# Tuning a minibinder to a Pseudoalteromonas ulvae lipoprotein

The target is an orphan lipoprotein from Pseudoalteromonas ulvae, or possibly one domain of it. The site is a stretch of β-strands and adjoining loops that mixes polar, basic and hydrophobic side chains.

Target sequence: MPRFIPLLSSLFILSACNATLTPEQQAEVEKLSACDKINALVKGYSNEFNGLKSQKVTNKYADIWQAKYQLVGDRCQISQFSGQQLAYQCQKGFNNQVDALENYKEAVAFTQACLSPDNWKMEQVSNGQSVRTNFHLENFPIISIHSGKTLAKMNNTWSTSFQVGAQPTSYAK

Starting minibinder, 74 residues: MIIIGDDATLILEGGTVYLINKDDKTVRLEIKEDKIKDDDIKADATDDFDNYNVSLTKPDGTYFFFFVPKSLFQ

Backbone model:
């Protein structure tokens, strides 16, 4: 009787935002300051975020990876839409505007503290329901932080996001 | 089915997520989940000036973000 024990991959038991990072890798990431992460993302932008991507998410229209670094919440990804350079985005949801705006203000503050020694310009726009702060410097990716009310009619929730790189352009016609 | 503002609808069918604007343009994401109904996905979208910023979360915690340029809905 041939005895070949099928390998049970326990790797498929865990399904989480950082499923491809080991606990040791995650602990090392958690030691990084916000500024360490921002500097790594800015440097990585021109190198396809090499070393900053983890598990790839399969889909028909875009290359999407989970990101190793978190700056706003724990839902962070790196994505490429057809013909575009890769961009990084984190997002966190909130049950009220006050908490979303506080997270937004915290993200603007630590980003401004990180970038101000290098003379990045900061610009802010608002339309009553949404606010966005952009940081830009010639030859570097745009860094932007956004907060706004979600549009889903069944939820009265708010969102804050952190982004490095150009926004995706249209890839569907 | 989840409505994003006045201009767009998310449809979940057979493990595929569609985003359909009022002009019937479609952004398709493939989700390998043959037992999930529309009501099982958590979806959010925000008005992000030039874009809608869309997020989907499956029951197992898997998530997707994507931007939908508002120019697709003109």
């Amino acid at each position: 009787m041939p005895r070949f024990i099928p390998l049970l991959s326990s790797l498929f038991i865990l399904s989480a935002c950082n499923a491809t990072l080991t606990p040791e890798q995650q602990a090392e990431v958690e030691k990084l300051s916000a500024c360490d992460k921002i500097n790594a993302l800015v440097k990585g932008y021109s190198n396809e975020f090499n070393g900053l991507k983890s598990q790839k998410v399969t889909n028909k229209y875009a290359d999407i990876w989970q990101a190793k670094y978190q700056l706003v919440g724990d839902r962070c990804q790196i994505s490429q839409f057809s013909g575009q350079q890769l961009a990084y985005q984190c997002q966190k949801g909130f049950n009220n505007q006050v908490d979303a705006l506080e997270n937004y203000k915290e993200a603007v503050a630590f980003t401004q503290a990180c970038l101000s020694p290098d003379n990045w310009k900061m610009e802010q726009v608002s339309n009553g329901q949404s606010v966005r702060t952009n940081f830009h410097l010639e030859n570097f990716p745009i860094i932007s932080i956004h907060s706004g009310k979600t549009l889903a009619k069944m939820n009265n929730t708010w969102s804050t996001s952190f982004q490095v790189g150009a926004q995706p352009t249209s890839y569907a016609k | 089915m989840i409505i994003i503002g006045d201009d767009a609808t998310l449809i979940l069918e057979g493990g595929t997520v569609y985003l359909i604007n009022k002009d019937d343009k479609t952004v398709r994401l493939e989700i390998k989940e043959d037992k999930i109904k529309d009501d099982d996905i958590k979806a959010d979208a925000t008005d992000d000036f030039d874009n809608y910023n869309v997020s989907l979360t499956k029951p197992d915690g898997t998530y997707f973000f994507f931007f939908v340029p508002k120019s697709l809905f003109q």

All structures and effects described here are computed, not measured, and real binding may differ. Each step mutates the reference, meaning the best design so far, and is compared with it. Mutations carry forward only when they improve on the reference.

## The binder's strands and loops

Step 1 makes A45→L/N51→V/N53→A/F67→L, placing aliphatic side chains on binder strands 5, 6 and 7. The starting design has no reliable placement on the target, so the old residues have no known partners. The variant is predicted to bind more weakly. It also lacks a dependable pose, and no single mutation can be blamed.

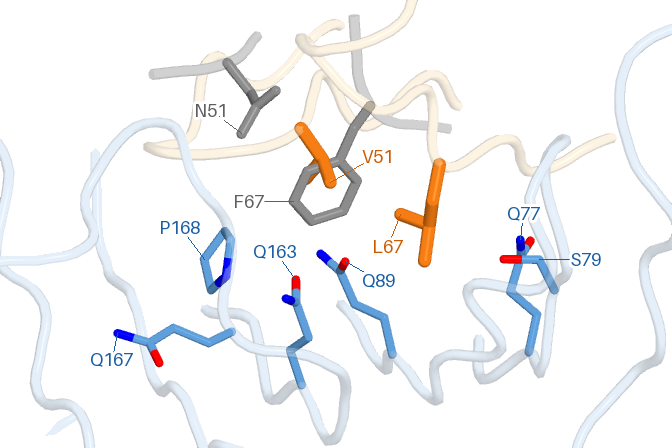
F67→L and N51→V near target Q77, Q89, Q163 and P168, with old side chains in gray, new ones in orange and target residues in blue. Only one of the repeated predictions is pictured each time, with dashes for its possible hydrogen bonds; the discussion ignores those that don't recur across predictions.

Step 2 tries F67→I alone, exchanging a ring on strand 7 for a branched side chain. Predicted binding is about the same, and the binder's placement remains too uncertain to interpret.

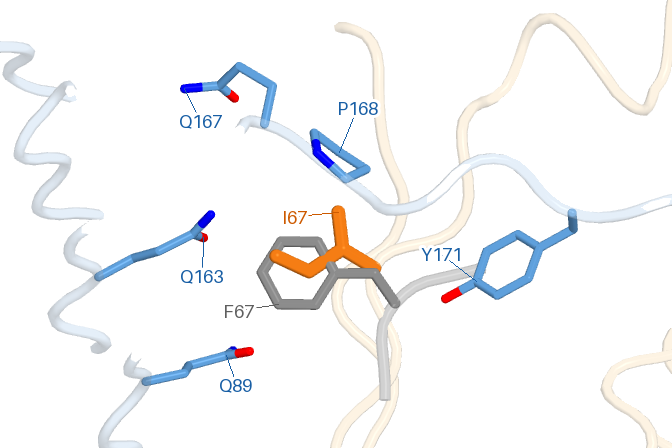
F67→I beside target Q89, Q163, P168 and Y171.

In step 3, G5→A adds a methyl group to a binder loop. The predicted effect is neutral. Alanine restricts a backbone more than glycine does, but no clear pose emerges.

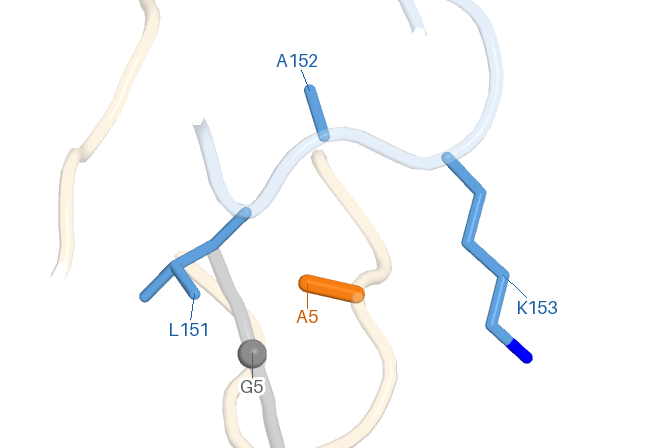
G5→A with target L151, A152 and K153.

Step 4, A45→E, puts a longer, charged side chain on strand 5. Here the predicted effect is negative. Either size or charge could be responsible, and there are no trustworthy contacts to tell them apart.

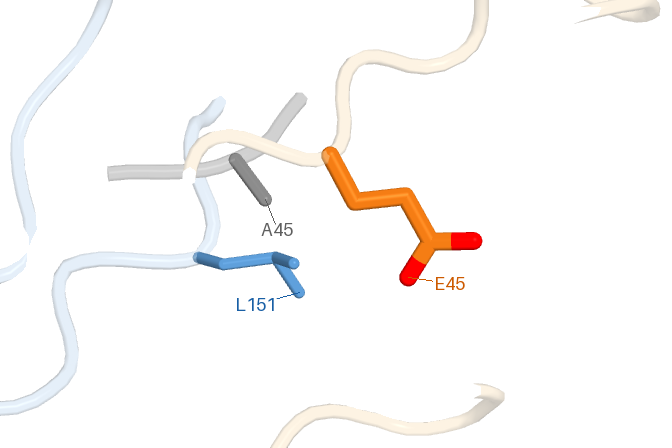
A45→E next to target L151.

Step 5 makes S71→E, replacing a loop serine whose partners are likewise unknown. This design is predicted to bind more tightly and becomes the reference. The binder now has a defined pose, in which E71 just brushes target Y171 and K173. Attraction to the lysine may help, although such light contact hardly explains the result.

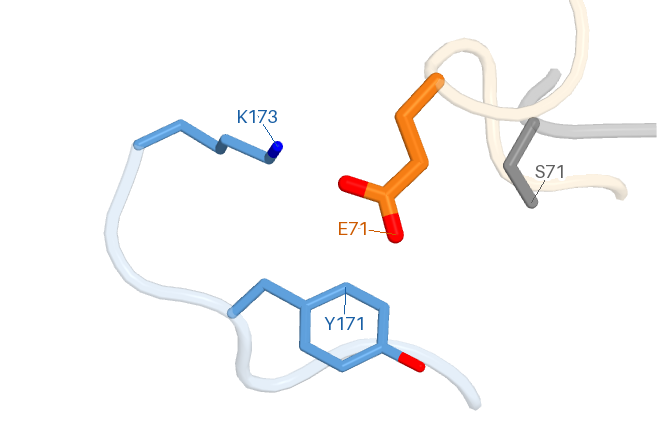
S71→E with target Y171 and K173.

## The target's central strands and the R132 patch

Step 6 tests N53→A on strand 6, where the asparagine only grazes target Q91 and S161. The mutant is predicted to bind more weakly, and its pose becomes uncertain. The amide may suit this polar surface or support the binder's own structure; its faint contacts do not settle the matter.

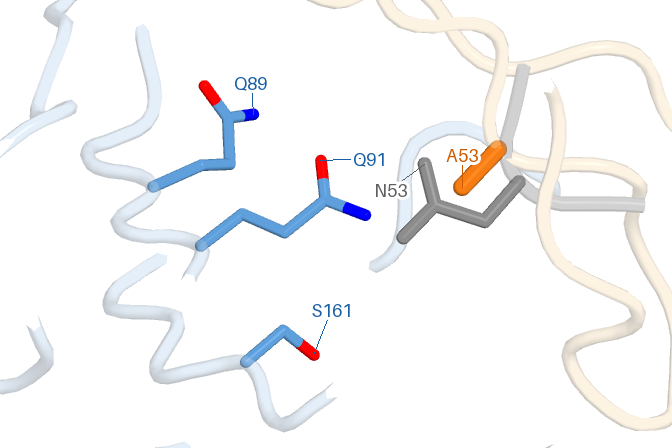
N53→A near target Q89, Q91 and S161.

Step 7 makes F65→M on strand 7. The ring lies against target R75, Q77, Q89 and Q91, and the backbone hydrogen-bonds to Q77. Predicted binding is essentially unchanged. Methionine keeps the backbone bond and the glutamine contacts but leaves R75, while binder D44 loses its hydrogen bonds to target T150 and A152. A nonaromatic side chain appears able to cover these glutamines adequately.

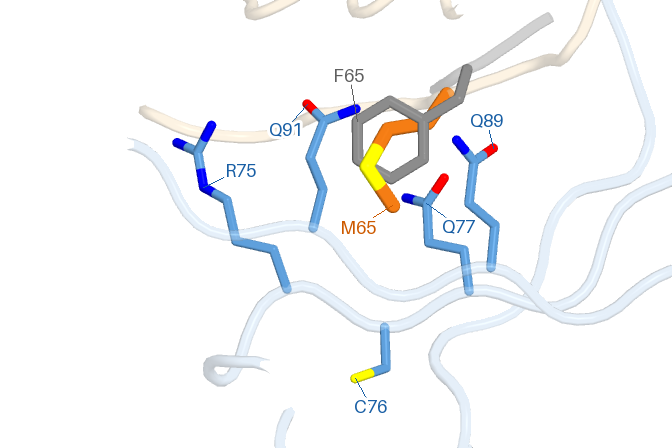
F65→M among target R75, Q77, Q89 and Q91.

In step 8, F49→L alters a loop residue nestled against target V125, S126, N127, S130, V131, R132 and H146. The predicted effect is negative, and the binder can no longer be placed with confidence. Leucine is also hydrophobic, but probably cannot reproduce the fit of a broad, flat ring across this patch.

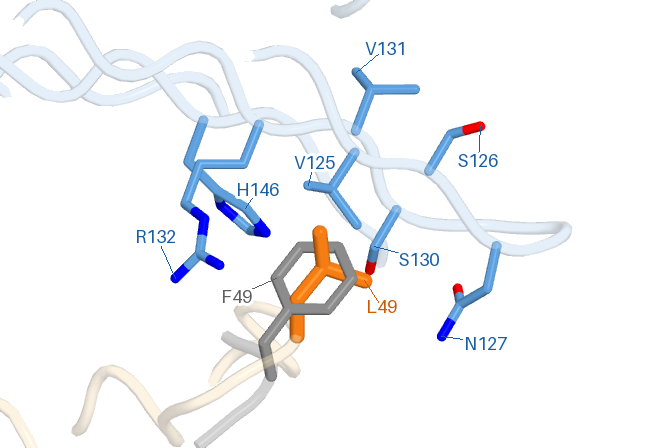
F49→L with target V125, N127, V131, R132 and H146.

Step 9 combines D48→N/F64→M. Binder D48, on strand 5, forms a salt bridge with target R132 and rests on H146; binder F64, on strand 7, contacts target Y61 and I64. The pair is predicted to bind more tightly, so both mutations join the reference.

N48 hydrogen-bonds to target R132 through its side chain and backbone, and binder D50 takes over the salt bridge. M64 keeps the ring's partners and adds target N59. Binder D44 loses its hydrogen bonds, and binder T46 leaves target H146. The gain could come from the richer network around the arginine or from methionine's flexible fit, as neither mutation is tested alone.

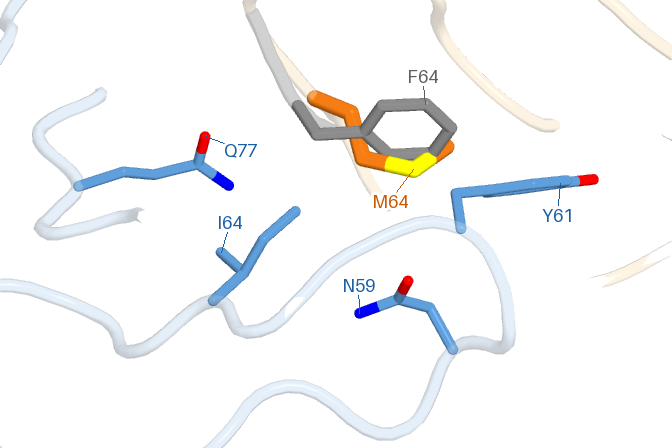
F64→M beside target N59, Y61, I64 and Q77.

Step 10, V68→I, enlarges a strand 7 residue that has no persistent contact with the target. The prediction shows no real change. Isoleucine finds no steady partner either, which probably explains the indifference.

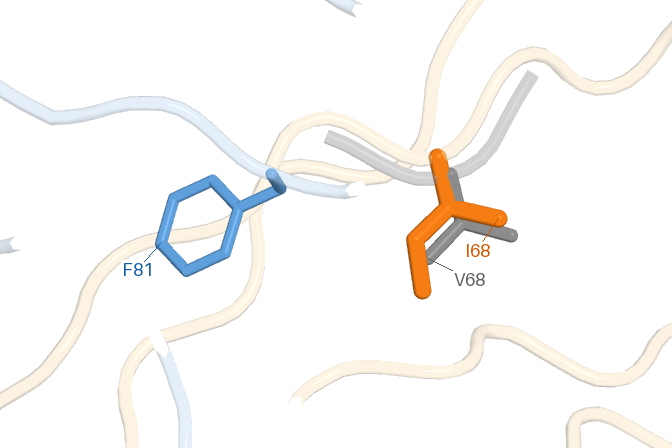
V68→I with target F81.

Step 11 makes A45→V/F49→Y. Binder A45 shares a backbone hydrogen bond with target L151, and F49 sits in the patch around target V125 and R132. The variant is predicted to bind far more weakly and has no reliable pose. The added hydroxyl may not fit the patch, or valine may disturb the backbone pairing. Both positions have already responded poorly to single mutations, so both are suspects.

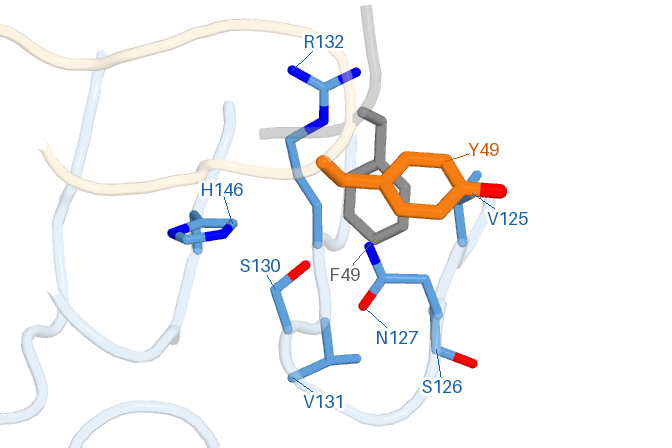
F49→Y with target V125, S126, S130, R132 and H146.

## The flanks near target R75 and Y61

Step 12 introduces I3→L/A45→V/G61→L/Y63→E. Binder I3 skims target A152, A45 pairs with target L151, and G61 has no steady partner. Binder Y63 lies on target R75 and Q77 and hydrogen-bonds to the C76 backbone. The predicted effect is negative.

The pose shifts: V45 keeps its backbone bond, L61 and E63 make backbone bonds to target R75 and Q77 respectively, and L3 has no lasting contact. Target R75 loses its packing with binder positions 63 and 65 and its hydrogen bond to binder T57. Uncovering this arginine is one plausible cost among the combined changes.

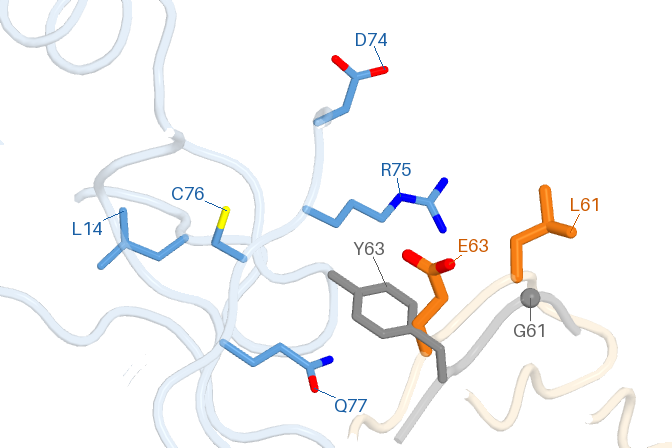
Y63→E and G61→L near target D74, R75, C76 and Q77.

Step 13 tries E33→M at a loop position with no stable target contact. Binding is predicted to stay about level. Methionine lightly touches target N59, and binder L72 meets target Y171, but binder G5, D6 and I31 lose their respective contacts with target L151, K153 and Y61. These changes may offset one another.

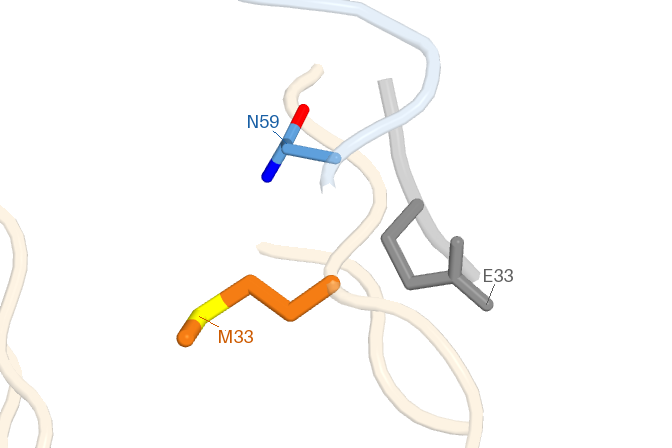
E33→M near target N59, with the old binder laid onto the new pose.

## Strand 7 and the target's L151 loop

Step 14 makes K32→F/F65→I/F66→L/F67→Q. Binder loop residue K32 leans on target K60 and Y61. Along strand 7, F65 covers target R75 and nearby glutamines, F66 meets target F81, and F67 lies on target Q89 and Q163. The design is predicted to bind more tightly, and all four mutations carry forward.

Q67 now hydrogen-bonds to target Q163, I65 retains target Q77 and Q89, and L66 still meets target F81. F32 has no steady partner, and binder G5 and I31 lose their contacts with target L151 and Y61. Matching an amide to an amide at position 67 is an appealing explanation, as is removing a lysine from beside target K60, but neither is isolated.

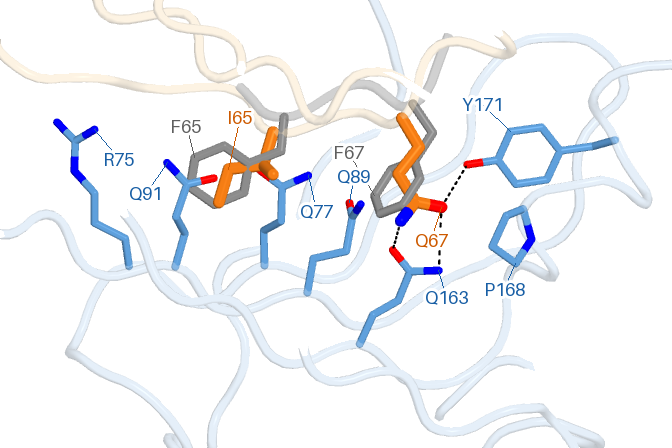
F65→I and F67→Q with target R75, Q77, Q89, Q91 and Q163.

Step 15, A45→Y/D47→H, changes two strand 5 residues that bond through their backbones, A45 to target L151 and D47 to target S130 and H146. Weaker binding is predicted. Both new rings settle against target L151 in a shifted pose, and those backbone bonds disappear, as does the one from binder N48 to target R132. Bulky side chains probably pull the strand out of alignment, and new contacts at target K60 and Y61 do not appear to compensate.

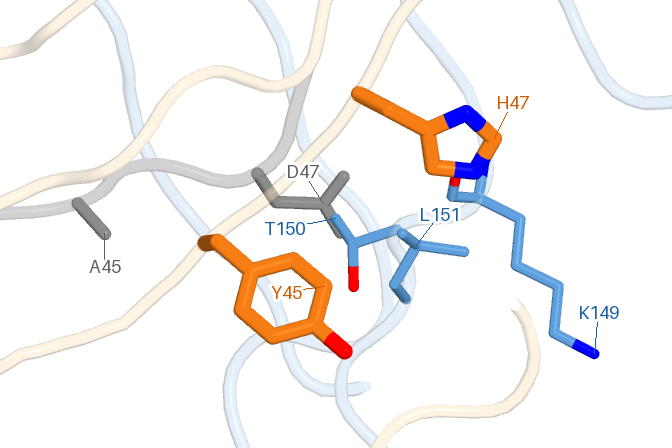
D47→H and A45→Y near target K149, T150 and L151, with the old binder laid onto the new pose.

Step 16 makes N51→H/I65→F. Binder N51 has no regular partner, while I65 contacts target Q77 and Q89. The predicted effect is negligible. H51 only grazes target R132 and Q167, and the restored ring spreads onto target R75, C90 and Q91. As in step 7, wider coverage from position 65 seems to bring little advantage.

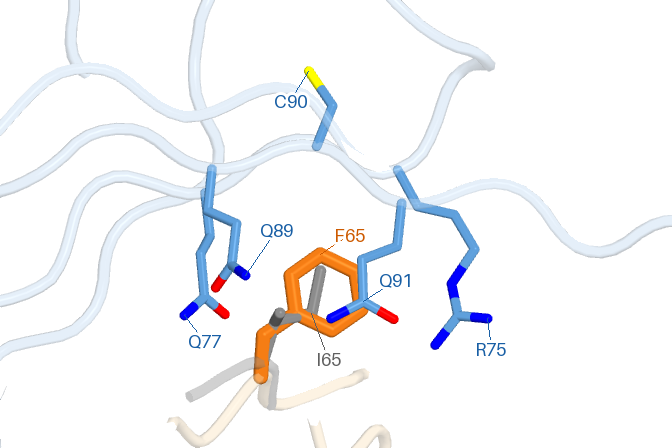
I65→F among target R75, Q77, Q89, C90 and Q91.

## The target's basic side chains

Step 17 makes S55→D on strand 6, where serine scarcely reaches target R75 and Q91. The variant is predicted to bind far more tightly and becomes the reference. Aspartate forms a salt bridge with R75 and a hydrogen bond to Q91, so a carboxylate suited to both neighbours is the likely cause.

The pose also shifts, which may contribute. Binder I3 and A8 now press on target L151 in place of binder Y52, and binder L29 reaches target Y61. Binder T46 and D47 give up contacts with target K149 and S130.

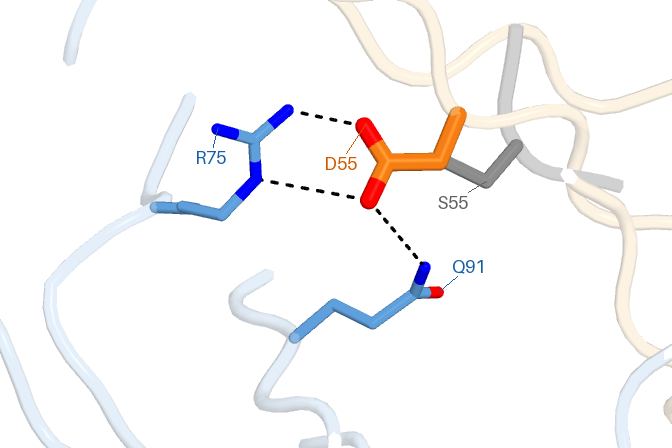
S55→D with target R75 and Q91.

Step 18 combines E33→K/V68→I. Binder E33 now lies at the edge of target K60, and V68 still has no steady contact. The predicted effect is strongly negative. K33 stays marginally in touch with K60 and I68 finds no partner, but the pose moves. The contacts given up in step 17 return, while binder D6 loses its salt bridge to target K153, A8 leaves target L151, and I31 loses its backbone bond to target K60. Repulsion between the lysines is a reasonable inference, since V68→I alone is neutral in step 10, though on an earlier reference.

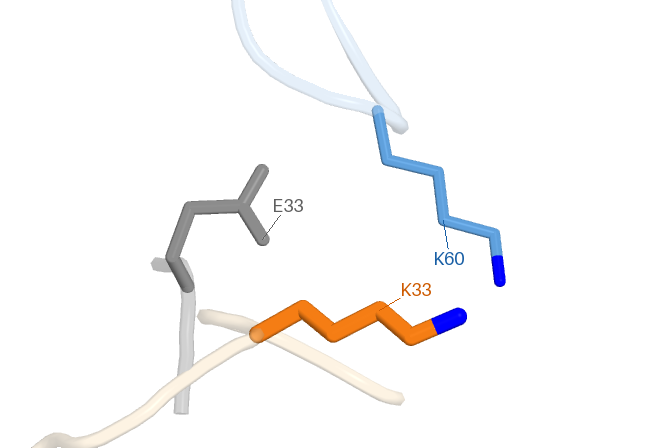
E33→K beside target K60.

## The interface as a whole

The best design is the one from step 17, which carries K32→F/D48→N/S55→D/F64→M/F65→I/F66→L/F67→Q/S71→E. It is predicted to bind far more tightly than the start, with a confidently modelled interface.

Final sequence: MIIIGDDATLILEGGTVYLINKDDKTVRLEIFEDKIKDDDIKADATDNFDNYNVDLTKPDGTYMILQVPKELFQ

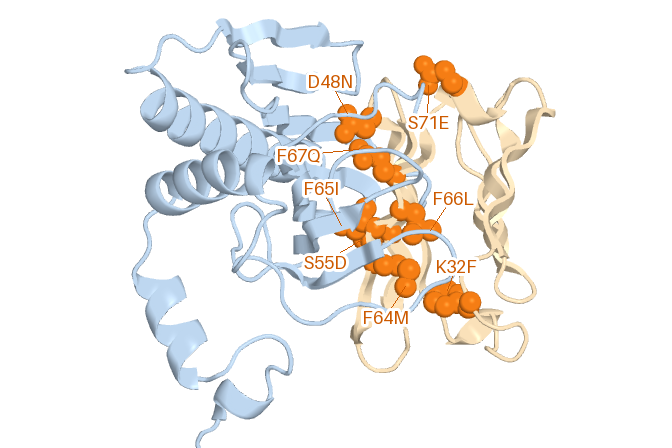
The final complex, with the target in pale blue, the binder in pale orange and side chains that differ from the start as orange spheres.

The predictions favor acidic side chains facing the target's basic ones. The clearest case is binder D55 with target R75, and the final model also pairs binder D50, D6 and E30 with target R132, K153 and K60 respectively. Glutamate is favored at binder position 71 too, for reasons the contacts leave unclear.

They also favor phenylalanine at binder position 49 against the target's V125 to R132 patch, asparagine at 53, and a small alanine at 45, whose backbone pairs with target L151. On strand 7, Y63 covers target R75, while position 65 accepts several hydrophobic side chains and bonds to target Q77 through its backbone. Amides at binder positions 48 and 67 and aliphatic side chains at 64 and 66 are supported only as parts of combinations.

The changes to avoid, by these predictions, are replacing binder F49, trimming N53 and enlarging A45. Stripping contacts from target R75 and placing a positive charge beside target K60 are probably unfavorable as well.